Biochemist: How does a nanobody grip a site where greasy valines, leucines and prolines lie beside lysines and acids? It has to cover the nonpolar surface without stranding a charge. The target is an HTH arsR-type domain-containing protein.

Target sequence: MASRTSSPLVHPDTDDLDLFKIMSALTDETRLTIVVTLSVSPGLACSGFTQDVTASVLTRHFRVLREAGLIRQHDVGTRRFNTLRKEDLDQRFPGLLDLVLKESVGRVEPYVNAESA

Starting nanobody: QVQLQESGGGLVQAGGSLKLSCTASGLTSDIHIMGWFRQIARKKREFVASIHLKYNVINYLDSVKGRFIISRDDAKNTLYLQMNSLKPEDTAVYYCAASRAVGHPYDPEKYDYWGQGTQVTVSS

Predicted complex (target, then binder):
Amino acid sequence: MASRTSSPLVHPDTDDLDLFKIMSALTDETRLTIVVTLSVSPGLACSGFTQDVTASVLTRHFRVLREAGLIRQHDVGTRRFNTLRKEDLDQRFPGLLDLVLKESVGRVEPYVNAESA
Amino acid sequence: QVQLQESGGGLVQAGGSLKLSCTASGLTSDIHIMGWFRQIARKKREFVASIHLKYNVINYLDSVKGRFIISRDDAKNTLYLQMNSLKPEDTAVYYCAASRAVGHPYDPEKYDYWGQGTQVTVSS
Repeated sequence: MASRTSSPLVHPDTDDLDLFKIMSALTDETRLTIVVTLSVSPGLACSGFTQDVTASVLTRHFRVLREAGLIRQHDVGTRRFNTLRKEDLDQRFPGLLDLVLKESVGRVEPYVNAESA
Repeated sequence: QVQLQESGGGLVQAGGSLKLSCTASGLTSDIHIMGWFRQIARKKREFVASIHLKYNVINYLDSVKGRFIISRDDAKNTLYLQMNSLKPEDTAVYYCAASRAVGHPYDPEKYDYWGQGTQVTVSS
């Protein structure tokens, strides 16, 4: 469940990123889909995520990704934005994120509209 | 060998329009993203627009959103950038680029192939 708390969002430092925690976070099709979505639509607002998952379940998925260090969250007013920690992941685990994205093709589809081509 | 060739640059008055083209040859099925970048001398290349070839997701630099339109013609292997309501700050060399990466459209280091560039100059 998303909290309306004033508590600061805690993100692991780059030096504290743990490979097994990251792998565990990515072993879920919803979380993999979130990561792929953020990679192809950087800065996508939360309205771009599917309605197939309740808000509380979706919030838990974002928390798992945040605490593993795959995403950074920040609040602007009442909205929470998510970005991939690409540079941090590339620094700590060169090639890992790119491999995950490459292997995601055909396994999941991003939560985005194909608005024009 | 993937090769990209830009055309359509030139001199235009502020408020005017230009349409850039990028003709691609040798595209392989592992090219996922095509995009446009621009560069003012001695500065880093700046992302302008991209299109994901599988998912058709389009991204724009905020300052060009609503003025520039990226599109493609698969039959001609050509990528376009329609630039409307041009401003002097849009003056730059425009580059077409292609990427084998699945994501990260804003990052020029993720693009494997680049054209030679075409100059766009917008006078006040």

Structural biologist: The structures are computed, and each change's effect is inferred from the predicted quality of the interface, not measured. Numbering runs sequentially along each chain, with no antibody scheme. Initially, the binder's CDR2 loop covers target Val40, Val105 and Pro110, while CDR3 reaches target Pro42, Lys86, Asp98 and Leu101. Each mutant is built on the current lead and compared with it.

Biochemist: What happens with Ile58Lys/Pro105Leu?

Structural biologist: It ranks far lower, with no reliable binding pose predicted. In the starting binder, Ile58 in CDR2 only grazes target Ser116, while Pro105 in CDR3 rests against target Pro42. Losing the proline's backbone constraint could unsettle the loop, but this pair cannot separate the two changes.

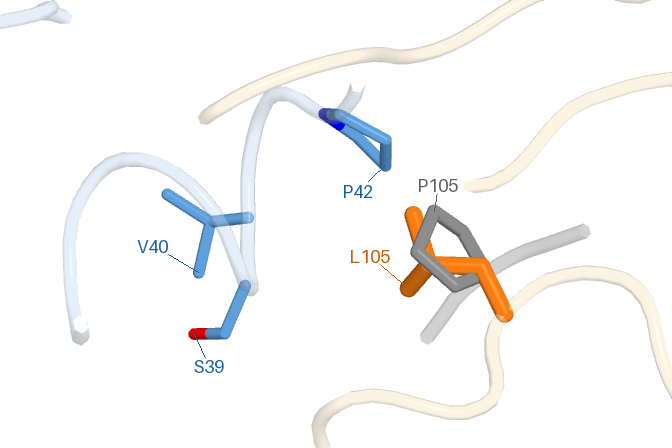
Pro105Leu near target Ser39, Val40 and Pro42, with the old side chain gray, the new one orange and target residues blue. Here and below, any dashes link polar atoms that lie close in one sampled model; only those that persist from model to model count as bonds in the text.

Biochemist: And Ile58Ser/Lys110Asn?

Structural biologist: That ranks lower. Binder Lys110 in CDR3 forms a salt bridge with target Asp98, despite lying near the like charge of target Lys86. Neutral asparagine gives up the bridge, and Ser58 just brushes target Ala117. The lost charge pair may outweigh any relief from repulsion, though neither change is isolated.

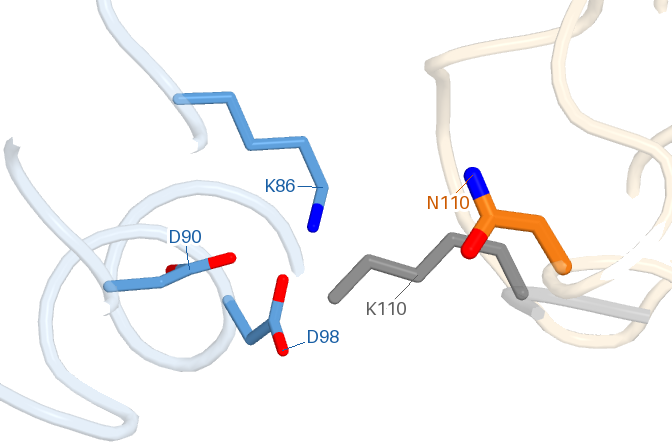
Lys110Asn with target Lys86, Asp90 and Asp98.

Biochemist: How does Val102Ala/Pro105Ile fare, with both changes in CDR3?

Structural biologist: Far lower, and the model cannot place it confidently. Binder Val102 sits against target Leu101 and Val105, and alanine offers that patch less hydrocarbon. Isoleucine meanwhile removes the proline ring facing target Pro42. Either could be responsible.

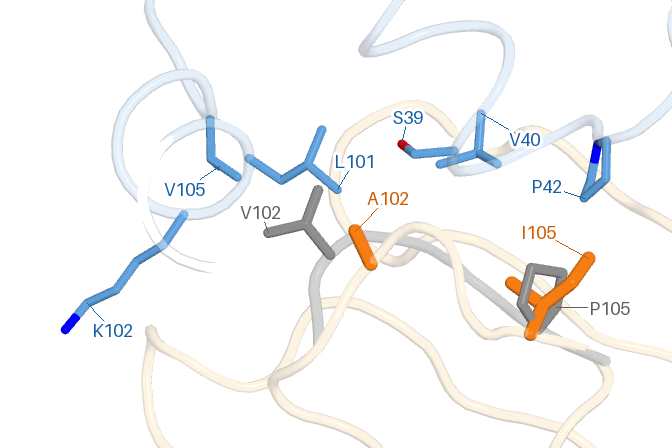
Val102Ala/Pro105Ile amid target Val40, Pro42, Leu101 and Val105.

Biochemist: What about Ala101Ser, which adds a hydroxyl to CDR3?

Structural biologist: The mutant ranks far lower and has no dependable pose. Binder Ala101 makes no persistent target contact in the starting design, so the contacts leave this unexplained.

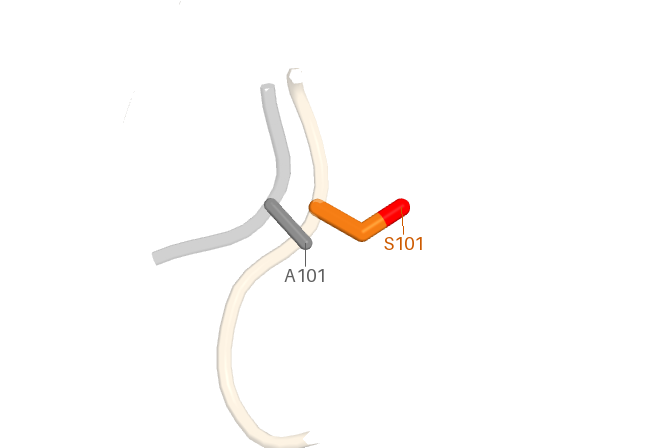
Ala101Ser, with no target residue close enough to draw.

Biochemist: Asp30Ser/Asn56Gly?

Structural biologist: The ranking is essentially unchanged. These binder positions, in CDR1 and CDR2 respectively, have no lasting hold on the target before or after, which may be why they tolerate smaller side chains. The starting design stays the current lead.

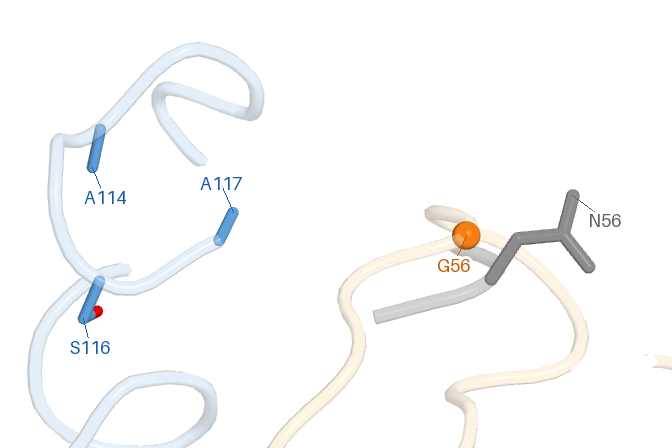
Asn56Gly near target Ala114, Ser116 and Ala117.

Biochemist: What does Gly103Ser do?

Structural biologist: It ranks far lower, without a credible pose. Binder Gly103 in CDR3 skims target Ser39 and Val40. There may be no room for a side chain, or the loop may need backbone angles that glycine adopts most easily.

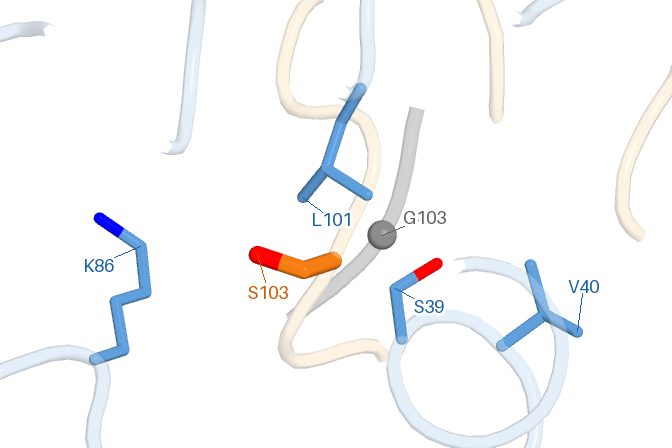
Gly103Ser beside target Ser39, Val40, Lys86 and Leu101.

Biochemist: And Tyr106Leu, further along that loop?

Structural biologist: This one ranks higher and becomes the current lead. Both tyrosine and leucine lie against target Pro42. A compact aliphatic group may fit that nonpolar ring better, although the contact partner is the same and does not itself explain the gain.

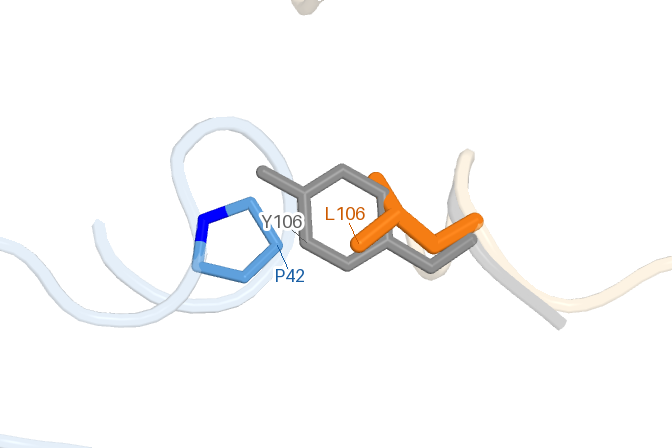
Tyr106Leu against target Pro42.

Biochemist: With Leu106 in place, what comes of Gly103Leu?

Structural biologist: A far lower ranking, and no trustworthy pose. The glycine's light touch on target Ser39 and Val40 does not turn into a hydrophobic anchor. Since small polar serine and larger nonpolar leucine both fare badly, I infer that having a side chain here is the problem.

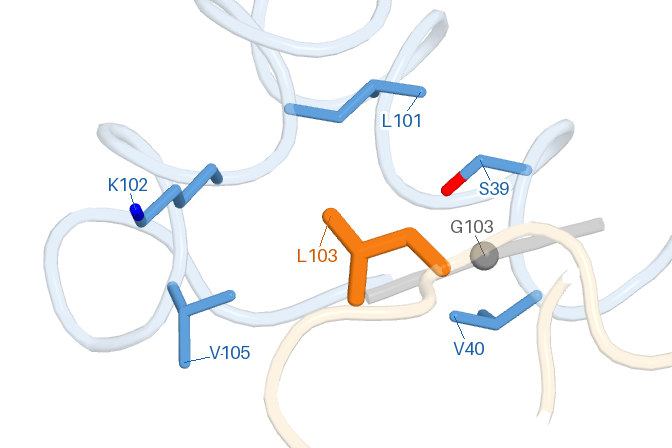
Gly103Leu among target Ser39, Val40, Leu101 and Val105.

Biochemist: How about His52Ala/Tyr55Phe in CDR2?

Structural biologist: It ranks lower. Ala52 keeps the histidine's contact with target Val40. Binder Tyr55 lies along target Glu109 and Pro110, whereas phenylalanine, lacking the hydroxyl, meets target Val36, Val40, Ser104, Val105 and Pro110. But the pose shifts, costing binder His104 its backbone hydrogen bond with target Ser39 and binder Lys110 its bridge to target Asp98. The broader nonpolar contact apparently does not compensate.

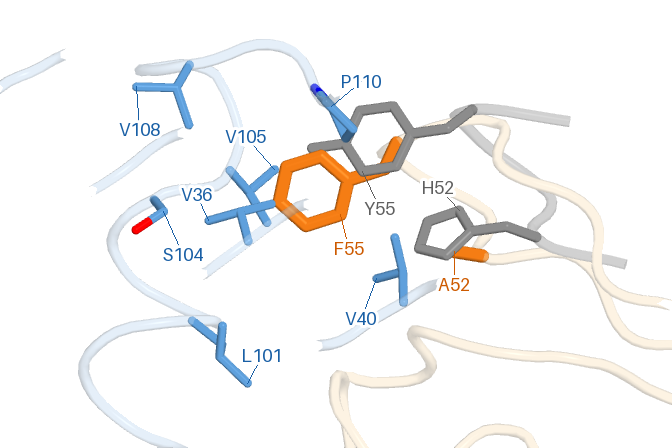
His52Ala/Tyr55Phe with target Val36, Val40, Val105 and Pro110.

Biochemist: Tyr55His/Ile58Ala, in the same loop?

Structural biologist: That ranks far lower, and its placement is uncertain. Binder Ile58 has no stable target contact in the current lead, so suspicion falls on the smaller, more polar ring replacing the tyrosine against target Glu109 and Pro110. The pair cannot establish that.

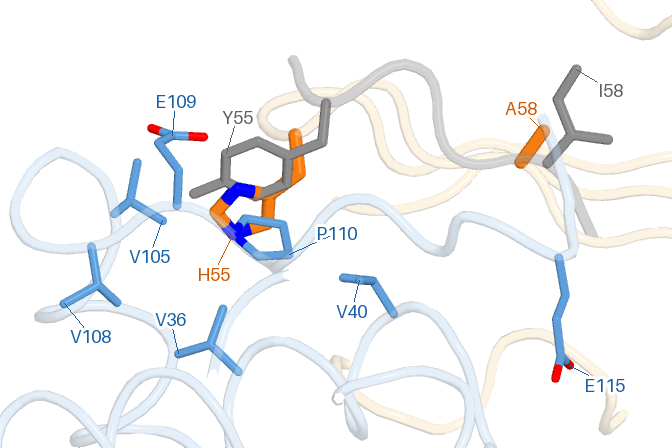
Tyr55His/Ile58Ala near target Val105, Glu109 and Pro110.

Biochemist: What is the outcome for His32Trp/Ala101Ser?

Structural biologist: It ranks higher, and both changes carry forward. Binder His32 in CDR1 has no steady partner, but tryptophan's broad ring reaches target Val105 and Lys102, whose long side chain offers hydrocarbon too. Binder Ser101 lightly touches target Asp98 and Lys102. The pose shifts: binder Tyr55 gains target Val36 and Val105, and binder Arg100 makes a backbone hydrogen bond to target Lys102.

Biochemist: How does that square with Ala101Ser alone?

Structural biologist: Tryptophan may favor a pose that accommodates the serine, though Leu106 is also present now and His32Trp is not tested alone. The bonds to target Ser39 and from binder Lys110 to target Asp98 disappear here too, so neither seems indispensable.

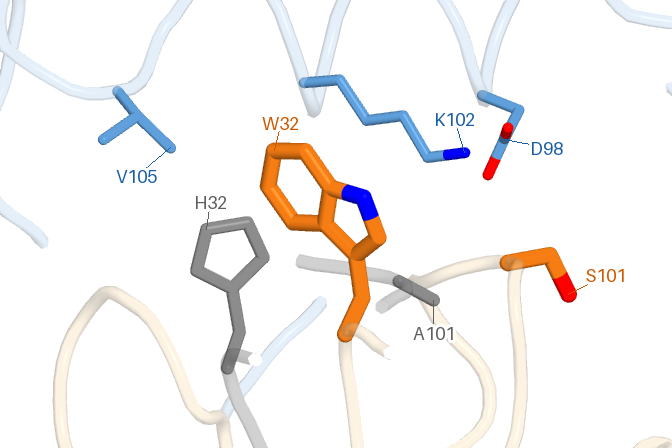
His32Trp/Ala101Ser facing target Asp98, Lys102 and Val105.

Biochemist: What does His104Arg do in CDR3?

Structural biologist: The ranking falls far lower. Histidine rests against target Lys86, and arginine keeps that contact while adding a salt bridge with target Glu87. However, binder Lys110, which pairs with Glu87 in the current lead, loses its bridge, and binder Val102 loses a backbone hydrogen bond to target Asp98. The two positive side chains may be competing for one acid.

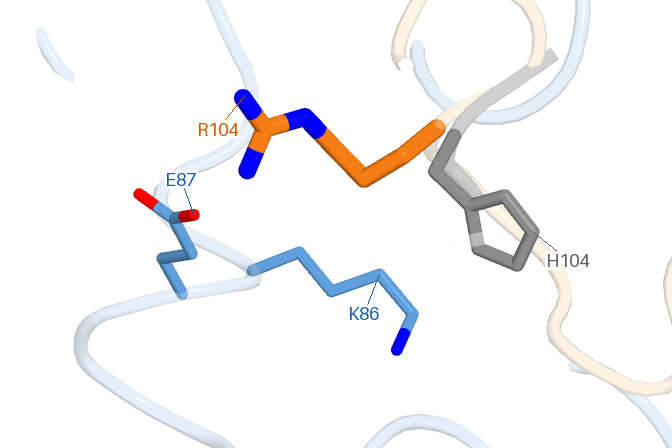
His104Arg beside target Lys86 and Glu87.

Biochemist: And Ile58Lys by itself?

Structural biologist: It ranks about level, so the current lead stands. Binder Ile58 now leans on target Ala117, while lysine merely grazes target Ser116 and Ala117. This peripheral contact seems to matter little. That points toward Pro105Leu as the trouble in the first mutant, though the background differs.

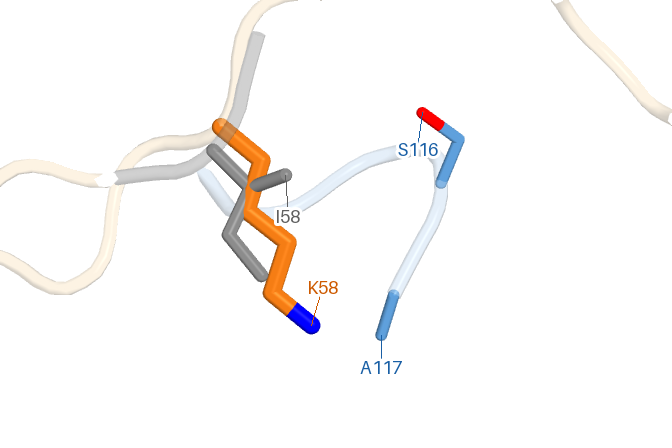
Ile58Lys near target Ser116 and Ala117.

Biochemist: What about His104Arg/Lys110Pro?

Structural biologist: The pair ranks higher and becomes the current lead. Binder Arg104 again lies along target Lys86 and bridges to target Glu87, while proline gives up the lysine's bridge and makes no regular target contact. Binder Ser101 now hydrogen bonds to target Lys86 and Asp98, and the binder Val102 backbone also bonds to that lysine. Lys110Pro therefore rescues the arginine mutant, perhaps by removing a competing charge or stiffening CDR3. Its effect without arginine is unknown.

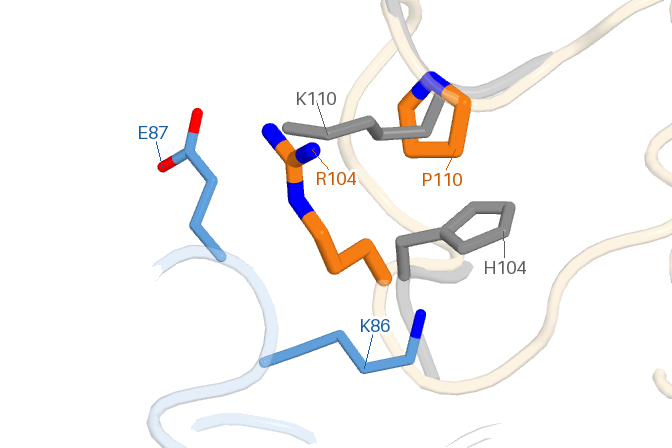
His104Arg/Lys110Pro with target Lys86 and Glu87.

Biochemist: How does Val102Leu/Arg104Leu compare?

Structural biologist: It ranks lower. Binder Leu102 keeps the valine's backbone bonds and its contact with target Leu101 and Lys102, but no longer nestles against target Asp98. Binder Leu104 still touches target Lys86 and Glu87, yet cannot form a salt bridge. Leaving that acid unpaired is a plausible cost, though the changes are not separated.

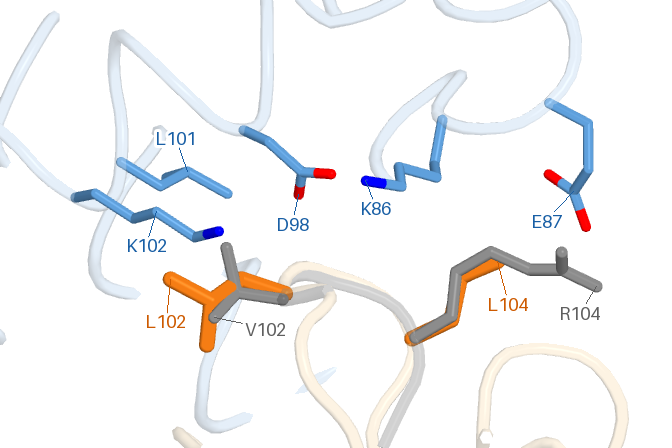
Val102Leu/Arg104Leu among target Lys86, Glu87, Asp98, Leu101 and Lys102.

Biochemist: And Ser101Gln?

Structural biologist: Glutamine ranks far lower. The binder's serine hydroxyl can both accept and donate, linking target Lys86 and Asp98. The longer amide keeps only the bond to Lys86, and the neighboring binder Val102 loses its backbone bond to that lysine. In this pose, the network seems to need a short polar group.

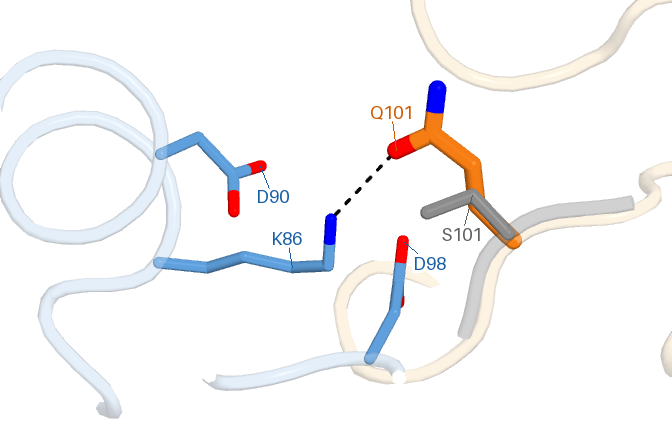
Ser101Gln near target Lys86, Asp90 and Asp98.

Biochemist: What happens with Val57Leu in CDR2?

Structural biologist: It ranks lower. Valine sits against target Val40, and leucine keeps that contact while extending to target Pro110 and Val112. The added contacts do not explain the drop, though the shorter, branched valine may simply fit better.

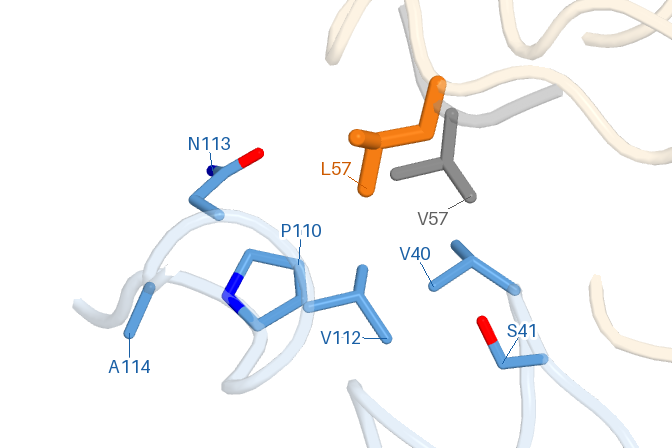
Val57Leu beside target Val40, Pro110 and Val112.

Biochemist: Which design comes out best overall?

Structural biologist: The one carrying His32Trp/Ala101Ser/His104Arg/Tyr106Leu/Lys110Pro. It ranks far higher than the start and its interface is confidently predicted, though whether it really binds is unknown.

Final nanobody: QVQLQESGGGLVQAGGSLKLSCTASGLTSDIWIMGWFRQIARKKREFVASIHLKYNVINYLDSVKGRFIISRDDAKNTLYLQMNSLKPEDTAVYYCAASRSVGRPLDPEPYDYWGQGTQVTVSS

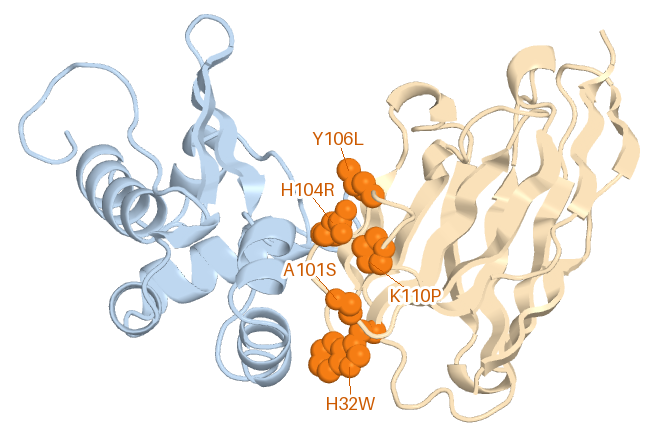
The final complex, with the target pale blue, the binder pale orange and side chains that differ from the start as orange spheres.

Biochemist: So what does this target want from a binder?

Structural biologist: The predictions favor nonpolar cover next to a closely fitted polar network. Aromatic binder residues supply much of the cover: Trp32 on target Lys102 and Val105, and Tyr55 on target Val36, Val105 and Pro110, with a hydrogen bond to the target Val108 backbone. Binder His52 and Val57 meet target Val40, whose backbone bonds to binder Asn59. Binder Pro105 and Leu106 cover target Pro42, and binder Val102 covers target Leu101.

On the polar side, they favor binder Ser101 and the Val102 backbone bonding to target Lys86 and Asp98, with binder Arg104 paired to target Glu87. Context matters, since the serine arrives with Trp32 and the arginine with Pro110, and each ranks far lower when introduced alone.

Within the binder, the predictions argue against a side chain at 103, longer residues at 57 or 101, and keeping Lys110 alongside Arg104. Replacing Pro105 or Tyr55 also looks risky, though that evidence comes only from paired changes.